Mutating an antibody Fv against a bacterial acyl carrier protein

The target, a bacterial acyl carrier protein: MASTESKVRDLVNQHLSLDREPDFDVGLGESDVSSVDAVAFVKKVGEAFGVEIPAEQVAQFQNLRDLVNYLDSQAA

The starting Fv: VH: EVQLQESGPSLVKPSQTLSLTCSVTGDSVTSNEWSWIRKFPGNKLEYMGYIDKDGSTFYHPSLKSRISITRDTSKNQYYLQLNSVTTEDTATYYCARGSLDYWGQGTSVTVSS VL: DIVLTQSPATLSVTPGDSVSLSCRASQSVKLFLHWYQQKSHESPRLLIKYASDLQSGIPSRFSGSGSGTDFTLSINSVETEDFGMYFCQQDETDLVTFGGGTKLEIK

Predicted starting complex, target first:
Amino acid sequence: MASTESKVRDLVNQHLSLDREPDFDVGLGESDVSSVDAVAFVKKVGEAFGVEIPAEQVAQFQNLRDLVNYLDSQAA
Amino acid sequence: EVQLQESGPSLVKPSQTLSLTCSVTGDSVTSNEWSWIRKFPGNKLEYMGYIDKDGSTFYHPSLKSRISITRDTSKNQYYLQLNSVTTEDTATYYCARGSLDYWGQGTSVTVSS
Amino acid sequence: DIVLTQSPATLSVTPGDSVSLSCRASQSVKLFLHWYQQKSHESPRLLIKYASDLQSGIPSRFSGSGSGTDFTLSINSVETEDFGMYFCQQDETDLVTFGGGTKLEIK
Repeated sequence: MASTESKVRDLVNQHLSLDREPDFDVGLGESDVSSVDAVAFVKKVGEAFGVEIPAEQVAQFQNLRDLVNYLDSQAA
Repeated sequence: EVQLQESGPSLVKPSQTLSLTCSVTGDSVTSNEWSWIRKFPGNKLEYMGYIDKDGSTFYHPSLKSRISITRDTSKNQYYLQLNSVTTEDTATYYCARGSLDYWGQGTSVTVSS
Repeated sequence: DIVLTQSPATLSVTPGDSVSLSCRASQSVKLFLHWYQQKSHESPRLLIKYASDLQSGIPSRFSGSGSGTDFTLSINSVETEDFGMYFCQQDETDLVTFGGGTKLEIK
């Protein structure tokens, strides 16, 4: 398991109590995740990847796909 | 409850092809990443590779020329094929879900003349 | 390849002792380090994900710590059911690797 999406999916399953498979292209608000839980989750993801994600960048994420793309951009 | 079970031969001759089946219940082979791992005598674990949700694969570089991982979605099974085996391929073979949270019980394979 | 070196190779203890098992990675794996238990004739059992996240159904006497290259699995007050092999595993890269294992045995 090494793709960024697979790692983020596993972190979602580990840290968010979703009743179903996460859809990376749907906004987090539509997934019954509070804004507080979403911010805390993104922080945990940043810690796992060793990436500092600025608050202004977090505010720009519309979905998990945006987070995955950001993480990929930081791996270069 | 997710369950995985390996099946296949326990004895294979050198130069032949090892073929194993993993039967999955409680989850779909198209809904996750699925892996093969083997444990050599002496307790060394080696990750062999995976097949992902879209059917794309990753293989251990040392095995890449002779390994194939495939699936059959109608049977909810995925497969390991390892060509041109030698005695160094003697191991217990495990199938596992990609996060390695659920494992099969393992199947012992001996490569011997 | 990321090499995971576990120490000690064997740890002999009496039930009730507290122990720490070491896993050292040849390069940073960040928090992508996980711990497994394998008893004789059983498949590996996931204990801890992401260095410190205790999995459901695993007793609270197990804990994990570390990041980057140095990781520790701790067992507070070992019970007789805890004897067996312990492996660390990293998946920071596509090429997943395992440590060589630590055998926890009764003294």

The site spans the target's N-terminal residues M1 to S3, a helical stretch from S6 to H15, loop residue E21, and helical E47 to F49. Binder residues are labeled VH or VL, and all others belong to the target. Numbering is sequential along each chain and follows no antibody scheme.

Every structure and binding outcome here is computed, and none is measured. Each round mutates the template, the best design so far, and is compared with it.

1. VH S99K, VL F32L and VL D91L together raise a flag for possible affinity loss. In the template, VL F32 in CDR-L1 packs against K7, A48 and F49, while VH S99 in CDR-H3 and VL D91 in CDR-L3 only graze the target. The variant has no reliable pose. Losing the aromatic ring could matter, but the three effects cannot be separated, and the template stays.

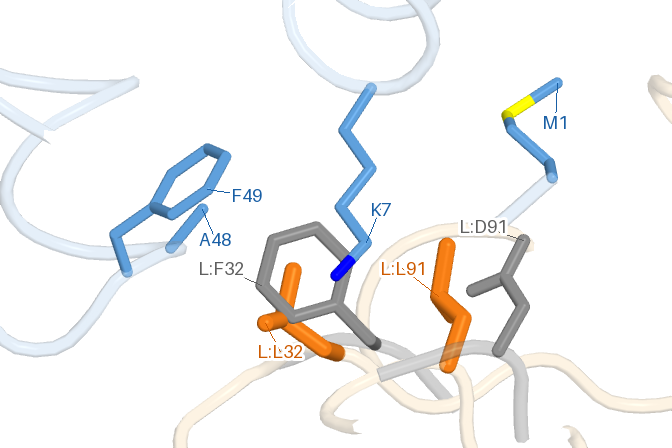
VL F32L and VL D91L near M1, K7, A48 and F49, with old side chains gray, new ones orange and target residues blue. Dashes in these pictures mark polar contacts in a single prediction; the text goes by what most predictions agree on, which may be fewer bonds.

2. The binder bearing VL D94G is predicted to hold the target less well than the template. The CDR-L3 aspartate rests against A2, and the variant cannot be placed with confidence. Glycine removes the side chain and frees the backbone, either of which might unsettle this contact. VL D94 stays.

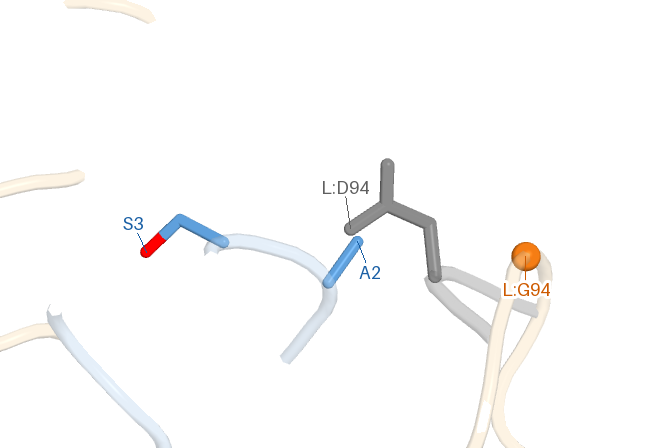
VL D94G beside A2 and S3.

3. Modeling suggests that VL K30M loosens binding. This CDR-L1 lysine packs on F49 and hydrogen bonds to its backbone. Methionine is similarly long but lacks a hydrogen bond donor, which may explain the result, although no dependable pose emerges to check. The lysine is kept.

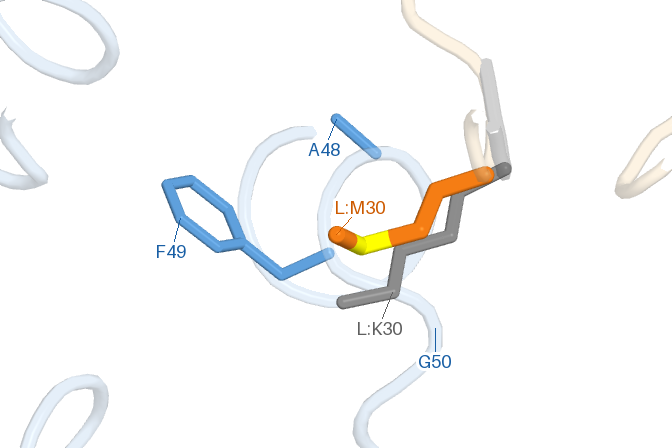
VL K30M near A48, F49 and G50.

4. For VH S99R with VL L31S and VL D94G, the predicted verdict is strongly detrimental. The template's VL L31 lies against E47 and A48, and serine offers much less nonpolar surface. Arginine adds bulk where VH S99 brushes M1 and D10, and VL D94G is already unfavorable alone. With no trustworthy pose, the further loss cannot be assigned, and all three are dropped.

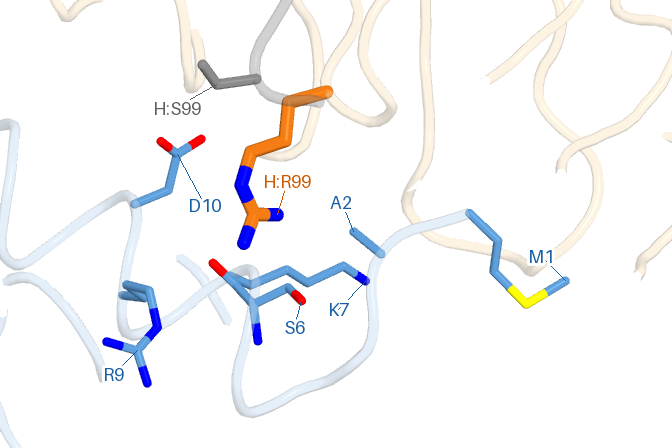
VH S99R near M1, S6, K7, R9 and D10.

5. Carrying VH S31T, the binder is expected to roughly match the template. The CDR-H1 serine makes no lasting contact, and threonine just reaches E21. An extra methyl group at the rim of the interface seems to matter little, so the template is unchanged.

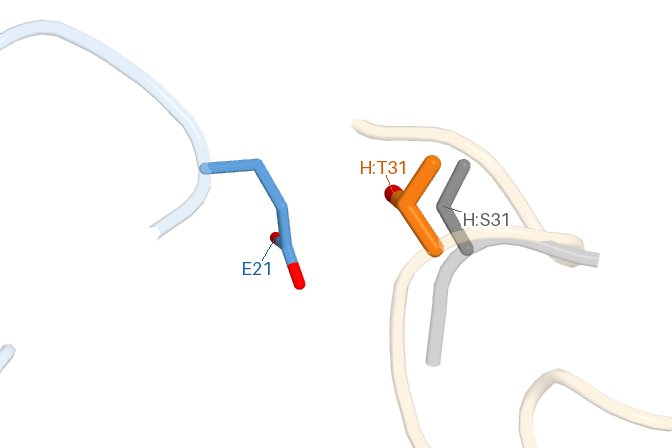
VH S31T beside E21.

6. VL K49N is flagged for a possible drop in affinity. Although it belongs to the framework, this lysine forms a salt bridge with D10. Asparagine is shorter and neutral, so it cannot supply the same pairing, a likely reason for the result. The variant's pose is uncertain, and VL K49 remains.

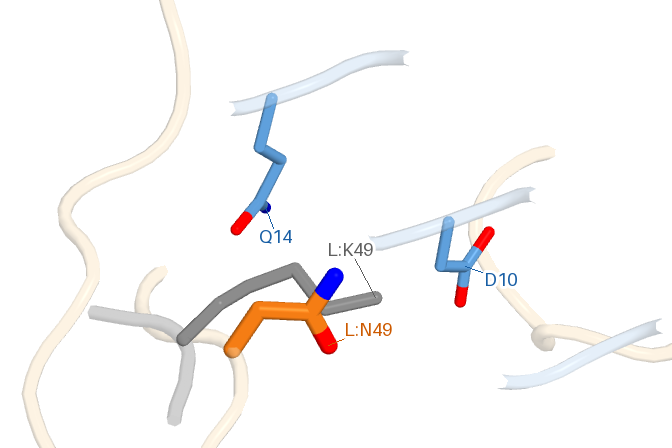
VL K49N near D10 and Q14.

7. With VH K53R, the binder is predicted to stick to the target better than the template does. Both lysine and arginine at this CDR-H2 position form a salt bridge with E21 while lying near the like charge of R9. The contacts alone therefore do not explain the gain, though arginine's broad guanidinium group may pair better with the carboxylate. This variant becomes the template.

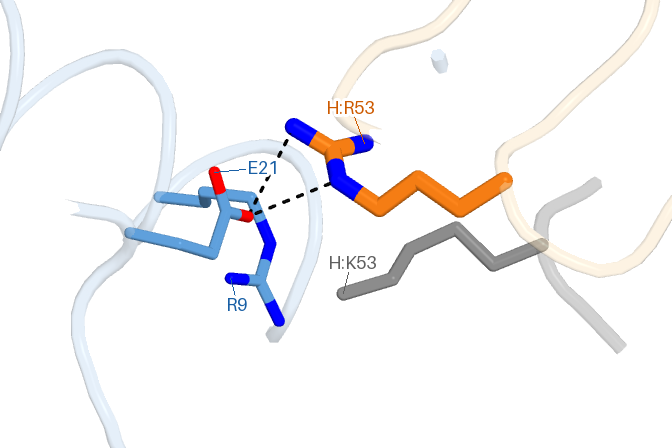
VH K53R near R9 and E21.

8. The modeled complex suggests that VL D94E leaves binding about the same. In the current template, the aspartate packs on A2 and hydrogen bonds to its backbone, whereas glutamate keeps only the packing. Together with the glycine result, this suggests that a side chain against A2 matters more than that hydrogen bond. The template keeps its aspartate.

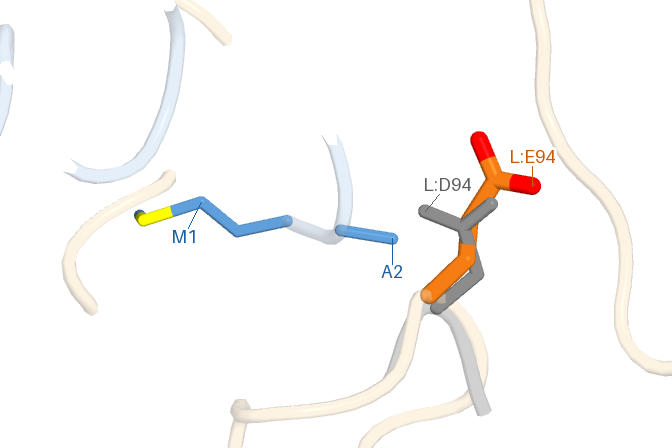
VL D94E beside M1 and A2.

9. VL L31F comes out as detrimental in the prediction. Leucine packs on E47 and A48, and its backbone hydrogen bonds to the backbone of A48. Phenylalanine preserves the packing but loses that bond, perhaps because the larger ring shifts CDR-L1. VL L31 is retained.

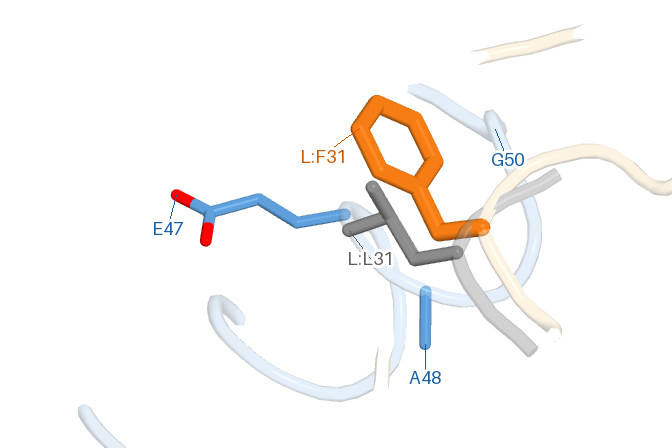
VL L31F near E47, A48 and G50.

10. The VL Q55A variant is expected to underperform the template. This CDR-L2 glutamine hydrogen bonds to Q14 in the starting model but only skims it in the template, and alanine has no stable contact. So faint a contact hardly explains the loss, though a long polar side chain may still help here. The glutamine stays.

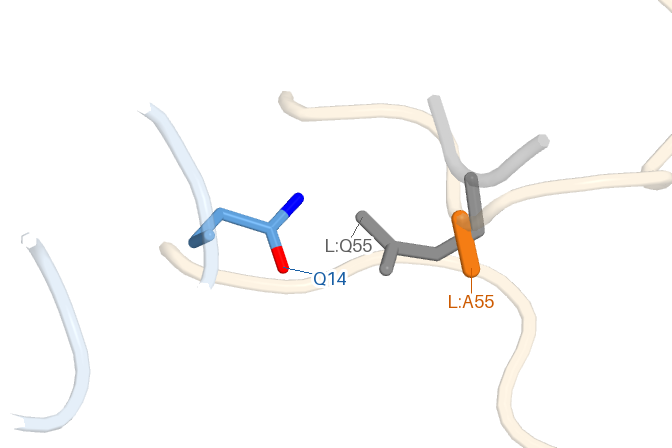
VL Q55A beside Q14.

11. The flag on VL Y50F is a possible affinity gain. The CDR-L2 tyrosine hydrogen bonds to D10 and packs on L11 and Q14. Phenylalanine gives up the hydrogen bond and packs against all of these residues. VL D91 also comes to rest on M1, though near the like charge of D10. The ring may sit better on the helix without its hydroxyl, and D10 still has VL K49 as a partner. The mutation enters the template.

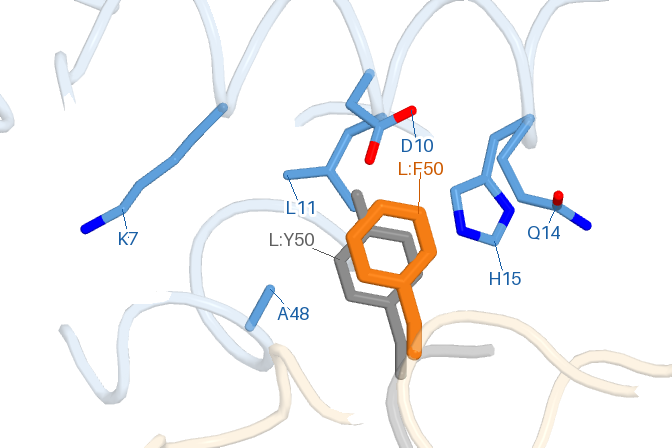
VL Y50F among K7, D10, L11, Q14, H15 and A48.

12. The binder bearing VH R53S, VL L31A and VL F50Y is predicted to bind far worse than the template. VH S53 loses the E21 salt bridge and the packing that arginine makes on R9 in this template. VL A31 packs on A48 and hydrogen bonds to it through the backbone, but no longer reaches E47. VL Y50 regains its bond to D10 and loses Q14, reversing the previous mutation. A new salt bridge from VL D53 to K44 evidently does not compensate, and the set is discarded.

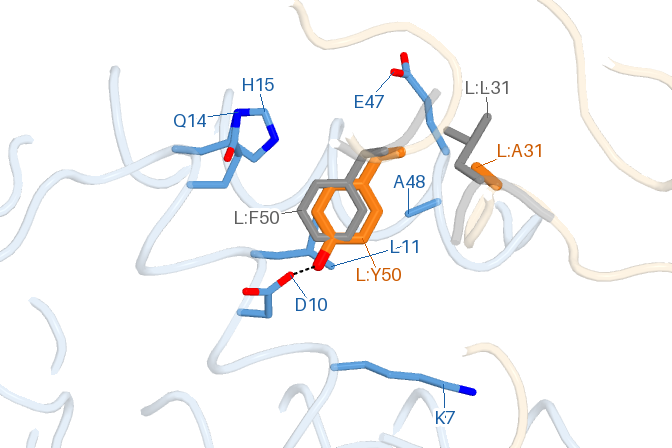
VL F50Y and VL L31A near D10, L11, Q14, E47 and A48.

13. Modeled alone, VH R53S loosens binding. Serine again loses hold of R9 and E21, while VL D94 gains a hydrogen bond to the M1 backbone. Pairing with E21 thus appears to be worth the proximity to R9. The loss is smaller than in round 12, which suggests that one or both VL mutations also contribute there. VH R53 stays.

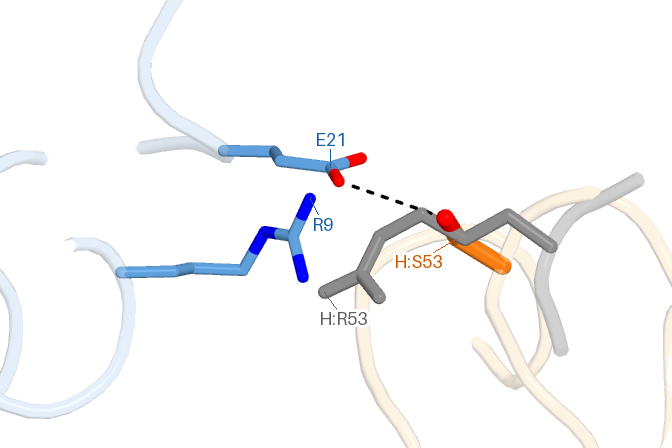
VH R53S near R9 and E21.

14. The computed verdict on VH Y50L, VL K30R and VL F50L together is detrimental. VH position 50, in CDR-H2, grazes M1 with either residue. VL R30 keeps the packing on F49 and hydrogen bonds to its backbone, but brings positive charge close to K7. VL L50 packs only on L11, giving up D10 and Q14. Elsewhere, VL E92 loses a salt bridge with K7, while VH E33 gains a hydrogen bond to S6 and VL D53 pairs with K44. Reduced packing and the changes around K7 are both plausible causes, and the template stands.

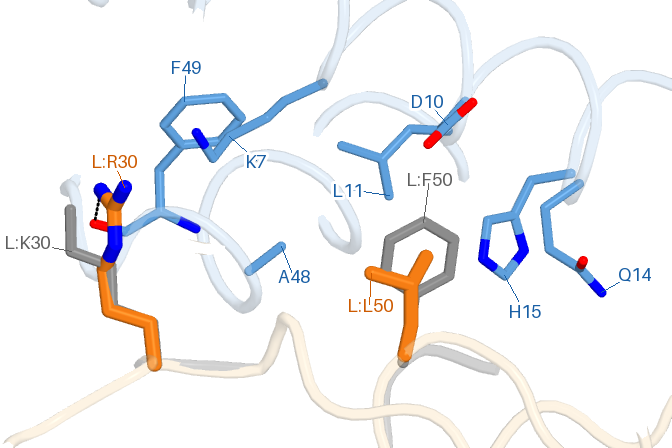
VL F50L and VL K30R near K7, D10, L11, Q14 and F49.

15. Carrying VL K49E, the binder is expected to fall far short of the template. The salt bridge with D10 gives way to two neighboring negative charges. VH R53 also loses E21 and VL F50 loses Q14, despite new contacts elsewhere with M1, S6 and Q14. Since asparagine is unfavorable here too, D10 appears to need a positive partner, with repulsion especially costly. VL K49 is kept.

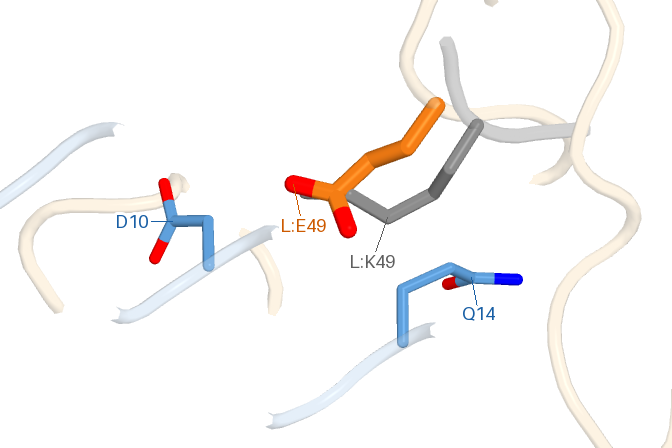
VL K49E near D10 and Q14.

16. VH Y50M, VH S99N and VL E92D are jointly flagged for a possible gain in affinity. VH M50 loses the tyrosine's faint contact with M1, and VH N99 brushes M1 and D10 as serine does. In CDR-L3, VL D92 keeps both the backbone hydrogen bond and the salt bridge with K7. VH E33 gains a hydrogen bond to S6, but that bond also appears in the unfavorable rounds 14 and 15. The contacts offer no clear explanation, and no single mutation can take the credit. All three are carried forward.

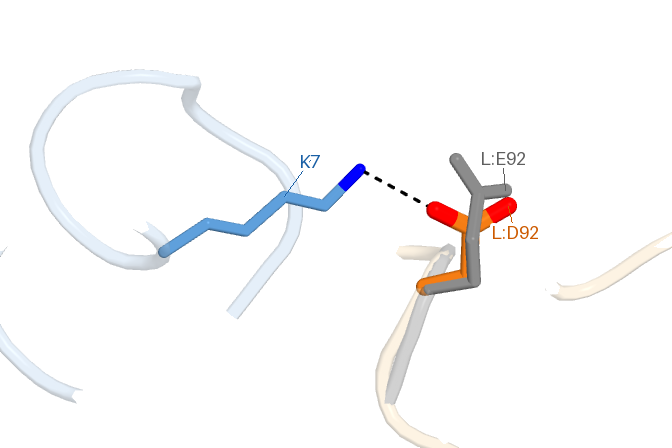
VL E92D beside K7.

The best design overall carries VH Y50M, VH K53R, VH S99N, VL Y50F and VL E92D. It is predicted to bind far better than the starting Fv, and its interface is modeled with confidence.

Its sequence: VH: EVQLQESGPSLVKPSQTLSLTCSVTGDSVTSNEWSWIRKFPGNKLEYMGMIDRDGSTFYHPSLKSRISITRDTSKNQYYLQLNSVTTEDTATYYCARGNLDYWGQGTSVTVSS VL: DIVLTQSPATLSVTPGDSVSLSCRASQSVKLFLHWYQQKSHESPRLLIKFASDLQSGIPSRFSGSGSGTDFTLSINSVETEDFGMYFCQQDDTDLVTFGGGTKLEIK

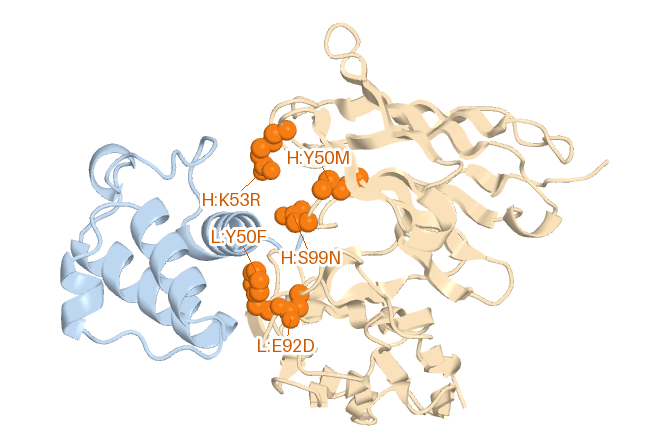
The whole final complex, with the target pale blue, the binder pale orange and side chains that differ from the start as orange spheres.

For this target, the predictions favor positive side chains opposite its acidic residues: lysine at VL 49 for D10, and arginine at VH 53 for E21. They favor phenylalanine over tyrosine at VL 50, lying across D10, L11 and Q14. The patch from E47 to F49 is covered by lysine at VL 30, leucine at VL 31 and phenylalanine at VL 32, though that last position is never varied alone. Around these, the preferred models have an acidic residue at VL 92 for K7, aspartate or glutamate at VL 94 against A2, and glutamine at VL 55 for Q14.

The predictions argue most strongly against a negative charge at VL 49. They also disfavor asparagine there, serine at VH 53, methionine at VL 30, phenylalanine at VL 31, alanine at VL 55 and glycine at VL 94. Lysine and arginine at VH 99 warrant caution, although they appear only alongside other mutations.